Engineer: A binder has to displace water from this site, where oily side chains lie among glycines and charged groups, and repay that cost with a close fit. The target is a barrier-to-autointegration factor-like protein from Eumetazoa.

Target sequence: MTLDCLVQQLYRSRSKRETNLLYSICTTDWKSLISDQITEKLLFQLIYISTLETKVSAAMSSTSQKHKNFVSEPMGDKSVNELAGIGEVLSKRLEAKGFDKAFVVLGQFLVLKKHKELFIDWMKDICQANSKQASECYQCISDWCDEFL

Starting 69-residue minibinder: MSEVEQFFAMYARMGLQSPEGFAQAQALAETFAESKNPEARRMGIEFLNMSDDEKRAYMRRMVEEADNQ

Backbone model:
């Protein structure tokens, strides 16, 4: 991987700290600095940190990918499992309570008048979702409504 | 049938089965009446202006249309 490729990858990072350091790297003639060894160590350290943040973002993006997939099209007859934040365990709990389709969960959201805290509390009560899971599901349905409803 | 109509038909079916389902269909219509989607807004307002008997007739018609799709 060339330095130019790594610099472009850092630009896609949205970290303010990395953006500021990346800007400095891109505007600096680093080959003319005091020592190539010192400069290379600093650049390697920055690239290593950015690589770790990218790997963490990629792991977290599997939940973000469910969100993106769900809000990209009409809901139809999709299973409740396709909602972001709802994995196999939560989907089975919801199904046992009669919430087997995403549209039934959407209906509950609309009956609660789109109130965030009421919907999150409902998720915690009905399927024992934690705060993160309930918030991800809320955001997924809310964003779908903003696009299609 | 539009996607908005298909979605409402799912709630119309439940609305014909129980008082709880009927109340949910009315709450959905209230939310639709505030929607930025003009079809949903019109549908919600029209439904809320109906009597309960007219609402049931409307819901029955929506379910029949959805079943014929």
């Amino acid at each position: 991987m060339t330095l130019d490729c790594l610099v472009q990858q850092l630009y896609r990072s949205r970290s303010k700290r990395e953006t500021n350091l990346l800007y400095s790297i891109c505007t600096t003639d680093w080959k003319s600095l005091i020592s190539d060894q010192i400069t290379e160590k600093l650049l390697f350290q920055l690239i290593y940190i950015s690589t770790l943040e990218t790997k963490v973002s990629a792991a977290m993006s599997s939940t973000s990918q469910k969100h993106k997939n769900f809000v990209s099209e009409p809901m139809g007859d999709k299973s409740v499992n396709e909602l972001a934040g709802i994995g196999e365990v939560l989907s089975k709990r919801l199904e046992a309570k009669g919430f087997d389709k995403a549209f039934v969960v959407l209906g509950q959201f609309l009956v609660l008048k789109k109130h965030k805290e009421l919907f999150i509390d409902w998720m915690k009560d009905i399927c024992q979702a934690n705060s993160k899971q309930a918030s991800e599901c809320y955001q997924c349905i809310s964003d779908w409504c903003d696009e299609f409803l | 049938m539009s996607e908005v109509e298909q979605f409402f038909a799912m709630y119309a079916r439940m609305g014909l089965q129980s008082p709880e389902g009927f109340a949910q269909a009315q709450a959905l219509a209230e939310t639709f009446a505030e929607s930025k989607n003009p079809e949903a807004r019109r549908m919600g307002i029209e439904f809320l202006n109906m009597s309960d008997d007219e609402k049931r007739a409307y819901m029955r018609r929506m379910v029949e249309e959805a079943d014929n799709q």

Analyst: Every structure here is computed, as is every verdict on whether binding rises, falls or holds. The starting design, our current lead, has no reliably predicted placement on the target.

Engineer: The first step swaps the binder's alanine 27 to tyrosine and threonine 31 to valine. True or false: that favors predicted binding.

Analyst: False; it disfavors it. Both swaps add nonpolar surface to the binder's second helix, but neither version docks convincingly, so contacts offer no explanation.

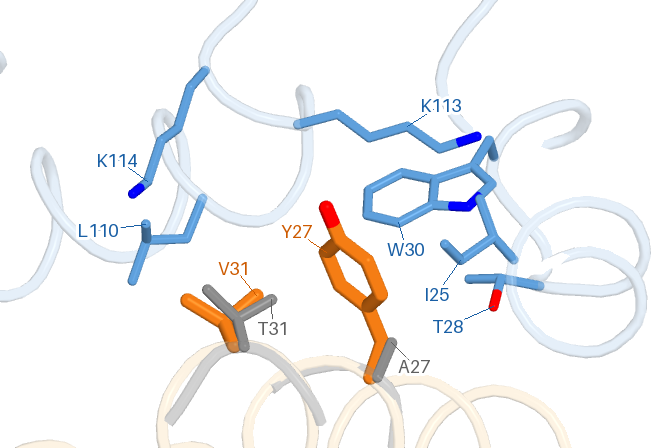
Alanine 27 to tyrosine and threonine 31 to valine near target Leu110, Lys113 and Lys114, with the old binder overlaid on the new pose, old side chains gray, new ones orange and target residues blue. These views use one predicted model apiece and draw its polar contacts as dashes; the text goes by what most predictions agree on, which may be fewer bonds.

Engineer: Is predicted binding impaired by tyrosine 11 to leucine with glutamine 24 to tyrosine?

Analyst: Yes, impaired. The first helix loses an aromatic ring and the second gains one. The placement stays uncertain, and neither swap can be singled out.

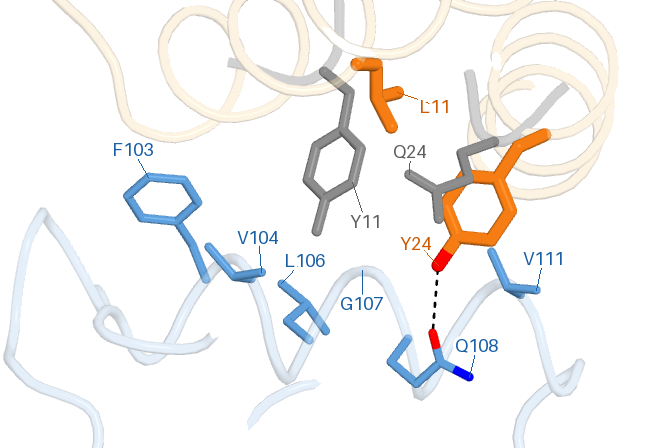
Tyrosine 11 to leucine and glutamine 24 to tyrosine near target Phe103, Val104 and Gly107.

Engineer: Do phenylalanine 32 to leucine and serine 35 to methionine leave modelled binding unchanged?

Analyst: Yes, about unchanged. A smaller hydrophobic residue in the second helix and a larger one in the following loop still give no dependable pose. We keep the starting design.

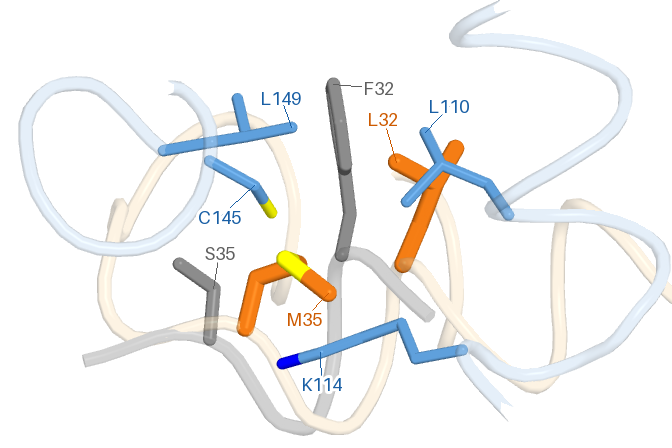
Phenylalanine 32 to leucine and serine 35 to methionine near target Leu110, Lys114 and Leu149.

Engineer: With glutamate 3 to lysine and leucine 28 to glutamine, is the predicted binder stronger or weaker?

Analyst: Weaker. A charge reverses in the first helix and an oily position turns polar in the second, but there are no trustworthy contacts to compare.

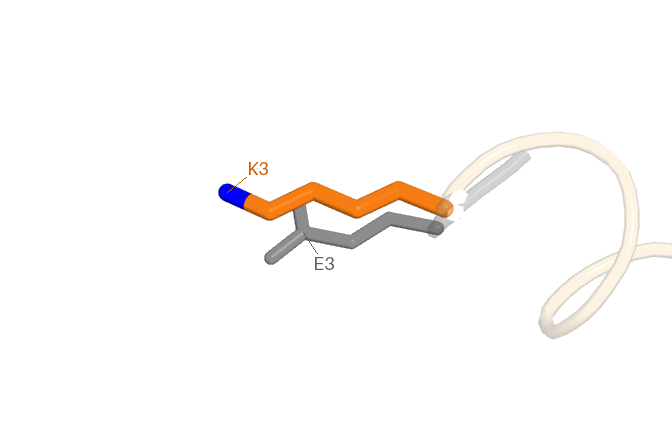
Glutamate 3 to lysine, with the old binder overlaid on the new pose and no target residue close enough to draw.

Engineer: Rate glutamine 24 to alanine with serine 35 to tryptophan: helps, hurts or neutral?

Analyst: It hurts, by prediction. Trimming a helix side chain and putting a large ring in the loop leaves the docking unresolved, and the cause with it.

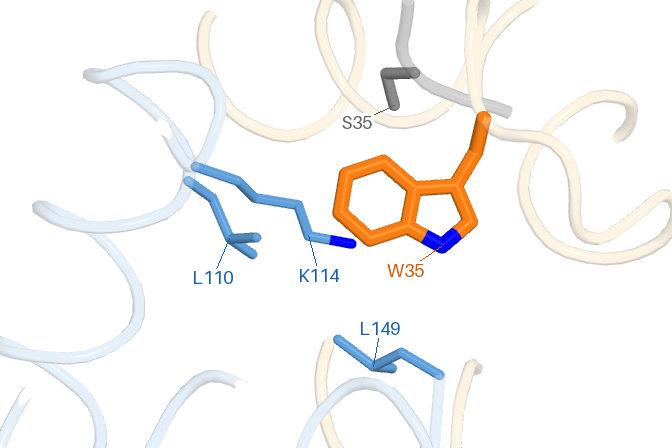
Serine 35 to tryptophan near target Leu110, Lys114 and Leu149.

Engineer: True or false: alanine 27 to histidine with lysine 36 to tyrosine should favor binding.

Analyst: False; computed binding falls. The second helix and the loop each acquire a ring, yet the binder still finds no definite seat.

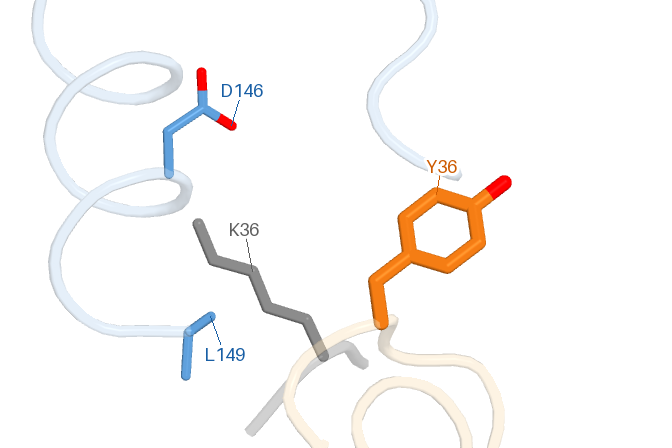
Lysine 36 to tyrosine near target Asp146 and Leu149.

Engineer: Do alanine 27 to leucine and threonine 31 to isoleucine impair binding?

Analyst: They are predicted to, again without a credible pose. Every larger replacement for Ala27 has come in a losing pair, which hints at limited room without proving it.

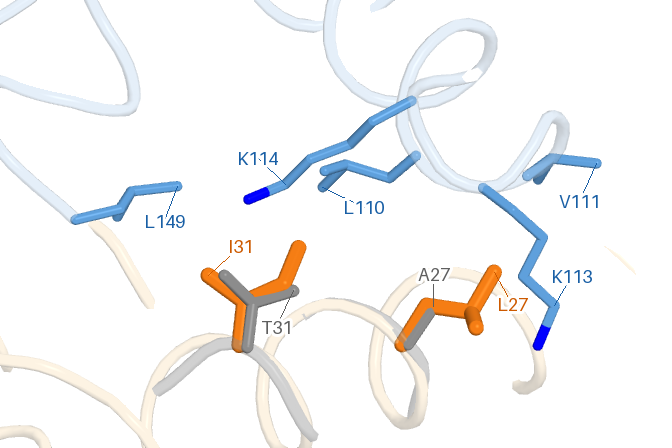
Alanine 27 to leucine and threonine 31 to isoleucine near target Leu110, Val111 and Lys114, with the old binder overlaid on the new pose.

Engineer: Does valine 4 to phenylalanine with phenylalanine 32 to leucine leave binding unchanged?

Analyst: No, predicted binding goes up, and a defined pose appears. Binder Phe4 and Leu32, on different helices, both rest against the target's terminal Leu149, plausibly sheltering it from water. Leu32 brought no gain alongside Met35, so Phe4 may matter, though it is never added alone. Both swaps enter the current lead.

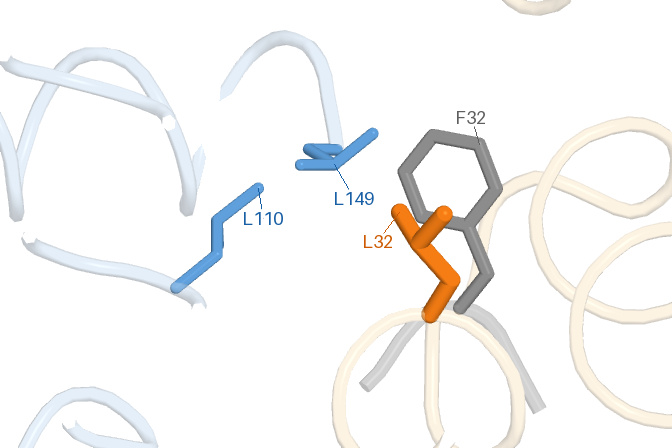
Phenylalanine 32 to leucine near target Leu110 and Leu149.

Engineer: Stronger or weaker than that lead: alanine 9 to lysine with lysine 36 to proline?

Analyst: Weaker, in the model. Position 9 has no lasting target contact either way. Binder Lys36 hydrogen-bonds to the backbones of target Asp146 and Leu149, while proline, with neither a side-chain amine nor a backbone NH, keeps only the packing on Leu149. Those lost bonds may explain the drop. Binder Phe7 also leaves target Gly107, although binder Glu3 reaches Met75.

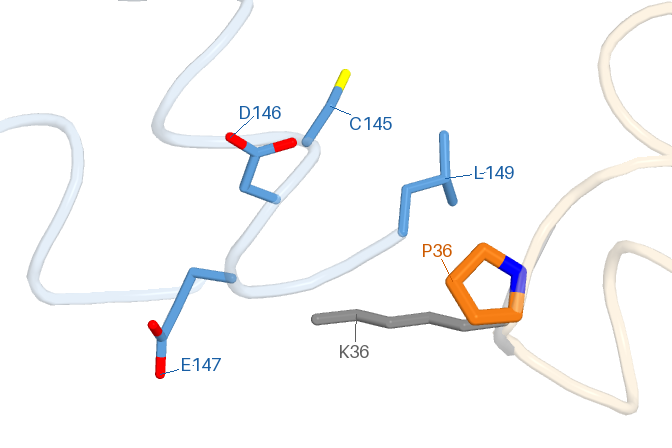
Lysine 36 to proline near target Asp146 and Leu149.

Engineer: How do you rate phenylalanine 4 to valine with leucine 28 to lysine?

Analyst: It hurts predicted binding badly. In the lead, binder Phe4 touches target Leu149 and binder Leu28 lies against Leu110. With a smaller side chain at one and a charge at the other, the pose is no longer reliable. Burying lysine against leucine would be costly, but either swap could be responsible.

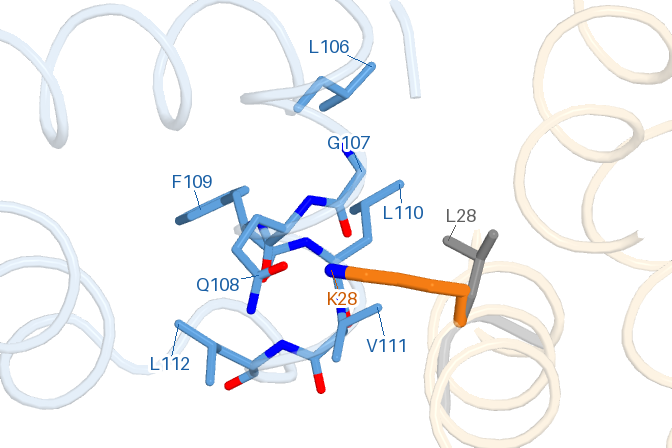
Leucine 28 to lysine near target Gly107, Leu110 and Val111, with the variant overlaid on the earlier pose.

Engineer: True or false: glutamate 3 to glycine with leucine 28 to phenylalanine favors modelled binding.

Analyst: True, by a wide margin. Binder Glu3 only grazes target Pro74 and Gly76, and glycine makes no stable contact. Where binder Leu28 meets Leu110 alone, the broader phenylalanine spans Leu110 and Leu149. The pose shifts too: binder Phe7 trades target Gly107 and Leu110 for Met75 and Trp144, and binder Met10 trades Val104 for Gly76. Better hydrophobic seating is a likely reason, though the swaps share the credit. This becomes the current lead.

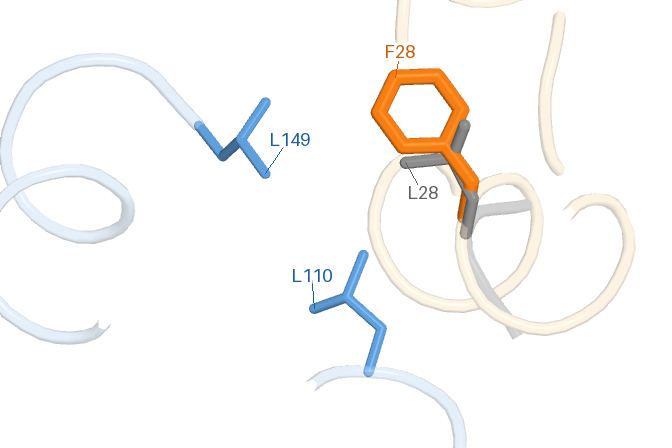
Leucine 28 to phenylalanine near target Leu110 and Leu149, with the old binder overlaid on the new pose.

Engineer: Is binding impaired by alanine 23 to threonine with phenylalanine 28 to isoleucine?

Analyst: Yes, severely, the prediction says. Binder Ala23's faint contact with target Val111 disappears. Ile28 touches Gly107 and Leu110 but misses Leu149. As the binder shifts, its Phe7 leaves target Met75 and Phe103 for Leu149, and its Met10 leaves Gly76. Binder Thr31 gains a hydrogen bond to the Leu110 backbone and contact with Lys114, evidently not enough. The ring's reach seems to matter more than oiliness alone.

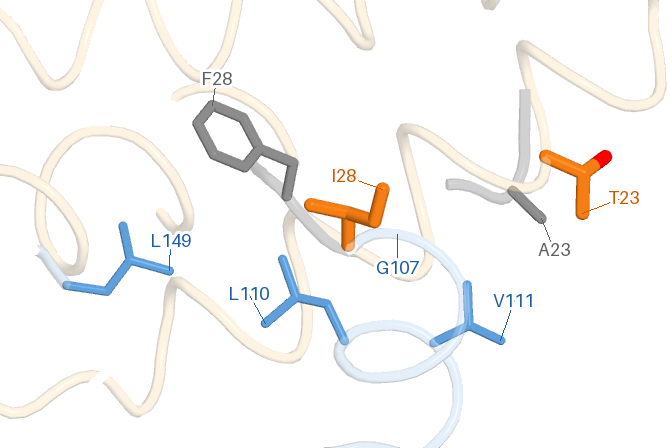
Phenylalanine 28 to isoleucine and alanine 23 to threonine near target Gly107, Leu110, Val111 and Leu149.

Engineer: Do glutamine 24 to phenylalanine and leucine 32 to asparagine leave binding unchanged?

Analyst: No, computed binding rises. Binder Gln24 touches target Gly107 and hydrogen-bonds to the Val104 backbone. Phenylalanine gives up that bond but covers Phe99, Val104, Gly107, Gln108 and Val111. Glycine has no side chain, so a flat ring can lie close to the helix there. Binder Leu32 has by now lost regular contact, and Asn32 merely brushes Leu149, which binder Thr31 releases. The ring looks like the main contributor, but both swaps join the current lead.

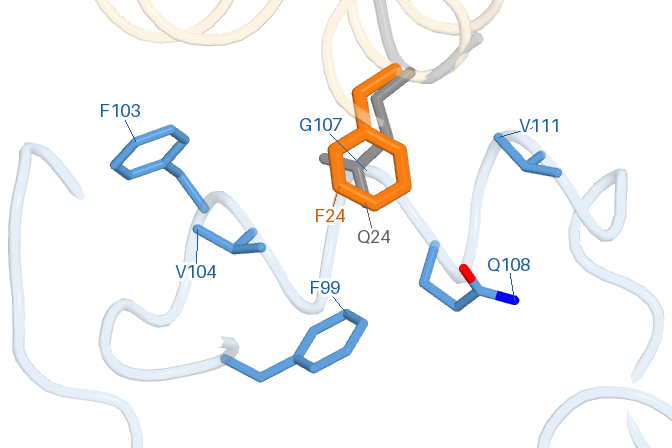
Glutamine 24 to phenylalanine near target Phe99, Val104, Gly107, Gln108 and Val111.

Engineer: Which describes methionine 10 to tyrosine with phenylalanine 24 to histidine, a stronger binder or a weaker one?

Analyst: A weaker one, as modelled. Binder Tyr10 keeps methionine's contacts with target Gly76, Asp77 and Phe103. The smaller, more polar His24 holds Val104, Gly107 and Gln108 but loses Phe99 and Val111, and binder Tyr11 loses its hydrogen bond to the Gly107 backbone. That suggests histidine covers this patch too sparsely.

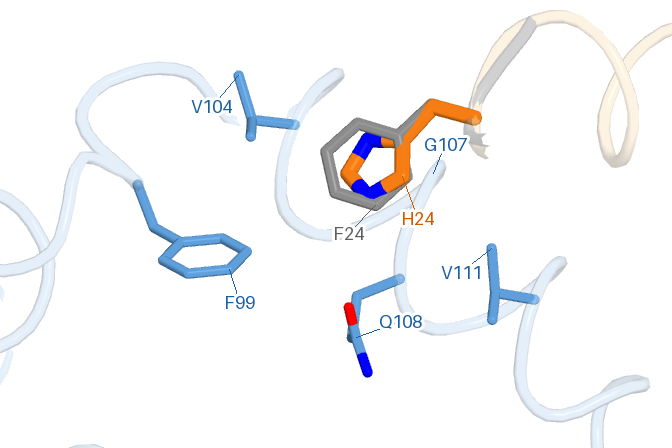
Phenylalanine 24 to histidine near target Phe99, Val104, Gly107 and Val111.

Engineer: Methionine 14 to glutamate with asparagine 32 to arginine: helps, hurts or neutral?

Analyst: It is expected to hurt. Binder Met14, in the first helix, lies across target Phe103 and Val104; glutamate keeps only Phe103 and brings a charge to an oily surface. Arg32 now packs against Leu149 and hydrogen-bonds to its backbone, but the pair still loses ground.

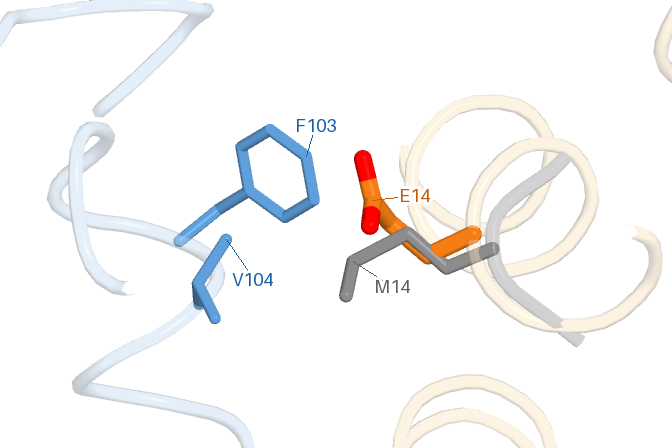
Methionine 14 to glutamate near target Phe103 and Val104.

Engineer: True or false: methionine 1 to glutamine with methionine 14 to glycine would favor binding.

Analyst: False; predicted binding drops sharply. The binder's first residue has no persistent target contact in either form, which points toward position 14. Glycine there abandons both Phe103 and Val104 and may also loosen the binder's helix.

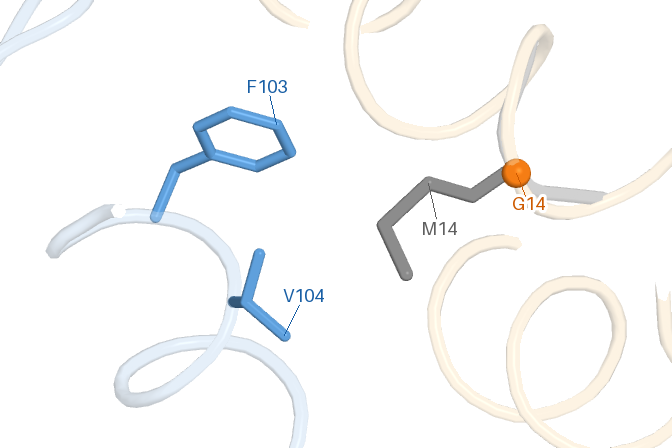
Methionine 14 to glycine near target Phe103 and Val104.

Engineer: Is modelled binding impaired by phenylalanine 24 to isoleucine with threonine 31 to isoleucine?

Analyst: Yes, heavily. Of the patch under binder Phe24, isoleucine retains only target Gly107, probably because a compact, branched side chain cannot spread like a ring. Ile31 keeps threonine's contact with Leu110 and adds Lys114, while binder Met10 loses Asp77.

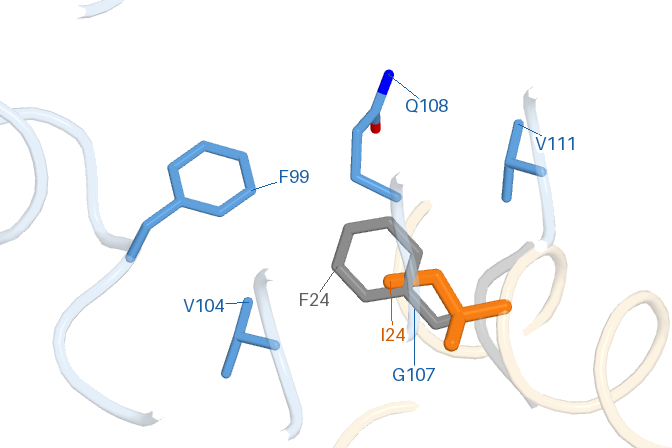
Phenylalanine 24 to isoleucine near target Phe99, Val104, Gly107 and Val111.

Engineer: Does methionine 10 to glutamine with tyrosine 11 to asparagine leave binding unchanged?

Analyst: No, predicted binding falls steeply and the placement becomes uncertain. In the lead, binder Met10 covers target Gly76, Asp77 and Phe103, while binder Tyr11 both packs against Phe103 and Gly107 and hydrogen-bonds to their backbones. The polar amides presumably cannot replace that packing, though their effects are inseparable here.

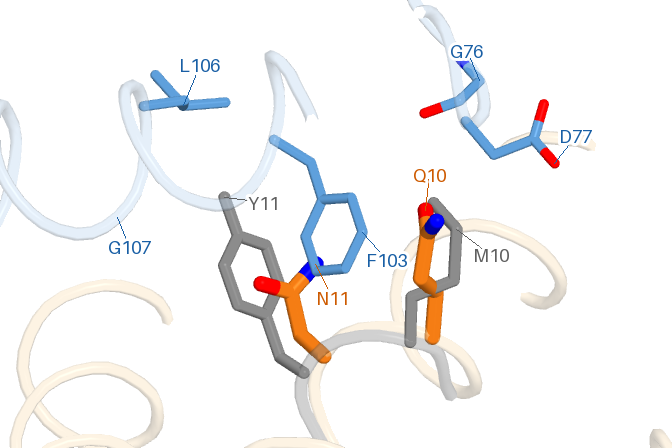
Methionine 10 to glutamine and tyrosine 11 to asparagine near target Gly76, Asp77, Phe103 and Gly107, with the variant overlaid on the earlier pose.

Engineer: Stronger or weaker with methionine 10 to aspartate and serine 35 to leucine?

Analyst: Much weaker, by prediction, and in a different pose. Binder Asp10 keeps target Phe103 but loses Gly76 and Asp77, perhaps repelled by Asp77's like charge. Binder Ser35 only skims Leu149, whereas Leu35 settles against Trp122 and Asp125. Either swap could drive the move.

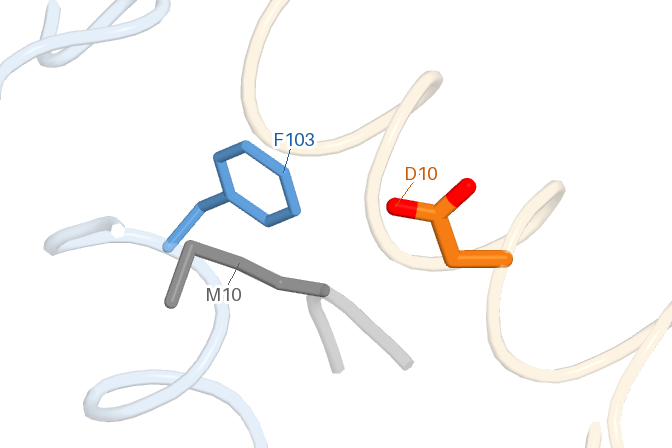
Methionine 10 to aspartate near target Phe103, with the old binder overlaid on the new pose.

Engineer: Which design comes out best overall?

Analyst: The current lead, carrying Gly3, Phe4, Phe24, Phe28 and Asn32. It has a confidently modelled interface and is predicted to bind far better than the start.

Final sequence: MSGFEQFFAMYARMGLQSPEGFAFAQAFAETNAESKNPEARRMGIEFLNMSDDEKRAYMRRMVEEADNQ

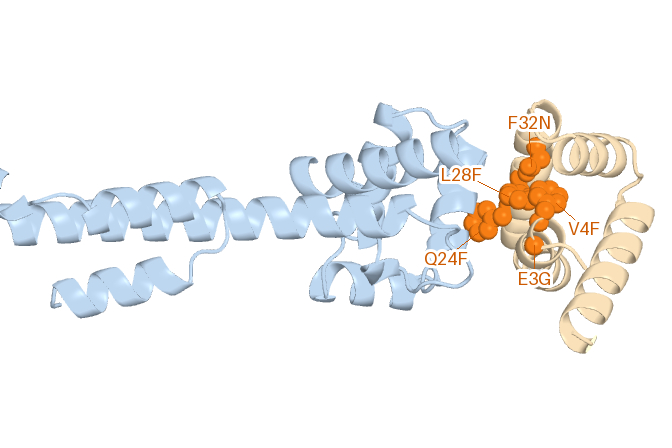
The final complex, with the target pale blue, the binder pale orange and side chains that differ from the start as orange spheres.

Engineer: So what does this target want from a binder?

Analyst: The predictions favor two helices presenting broad hydrophobic side chains around the target helix from Phe103 to Val111. On the binder's first helix, Phe7 meets target Met75, Phe103, Leu106 and Trp144. Methionines at 10 and 14 cover Phe103 and its surroundings, and Tyr11 combines ring packing with hydrogen bonds to the target backbone.

On the second helix, they favor phenylalanine at 24, lying over target Gly107 between Phe99 and Val111, and at 28, bridging Leu110 and Leu149. The binder's small Ala27 and Thr31 fit against Leu110, and its Glu30 forms a salt bridge with target Lys113.

Since the swaps come in pairs, the cautions are inferences: avoid charged or small polar residues at 10 and 14, glycine at 14, losing the tyrosine at 11, smaller or branched replacements for the rings at 24 and 28, and extra bulk at 27. In these predictions, an added hydrogen bond at the edge does not make up for lost hydrophobic cover at the center.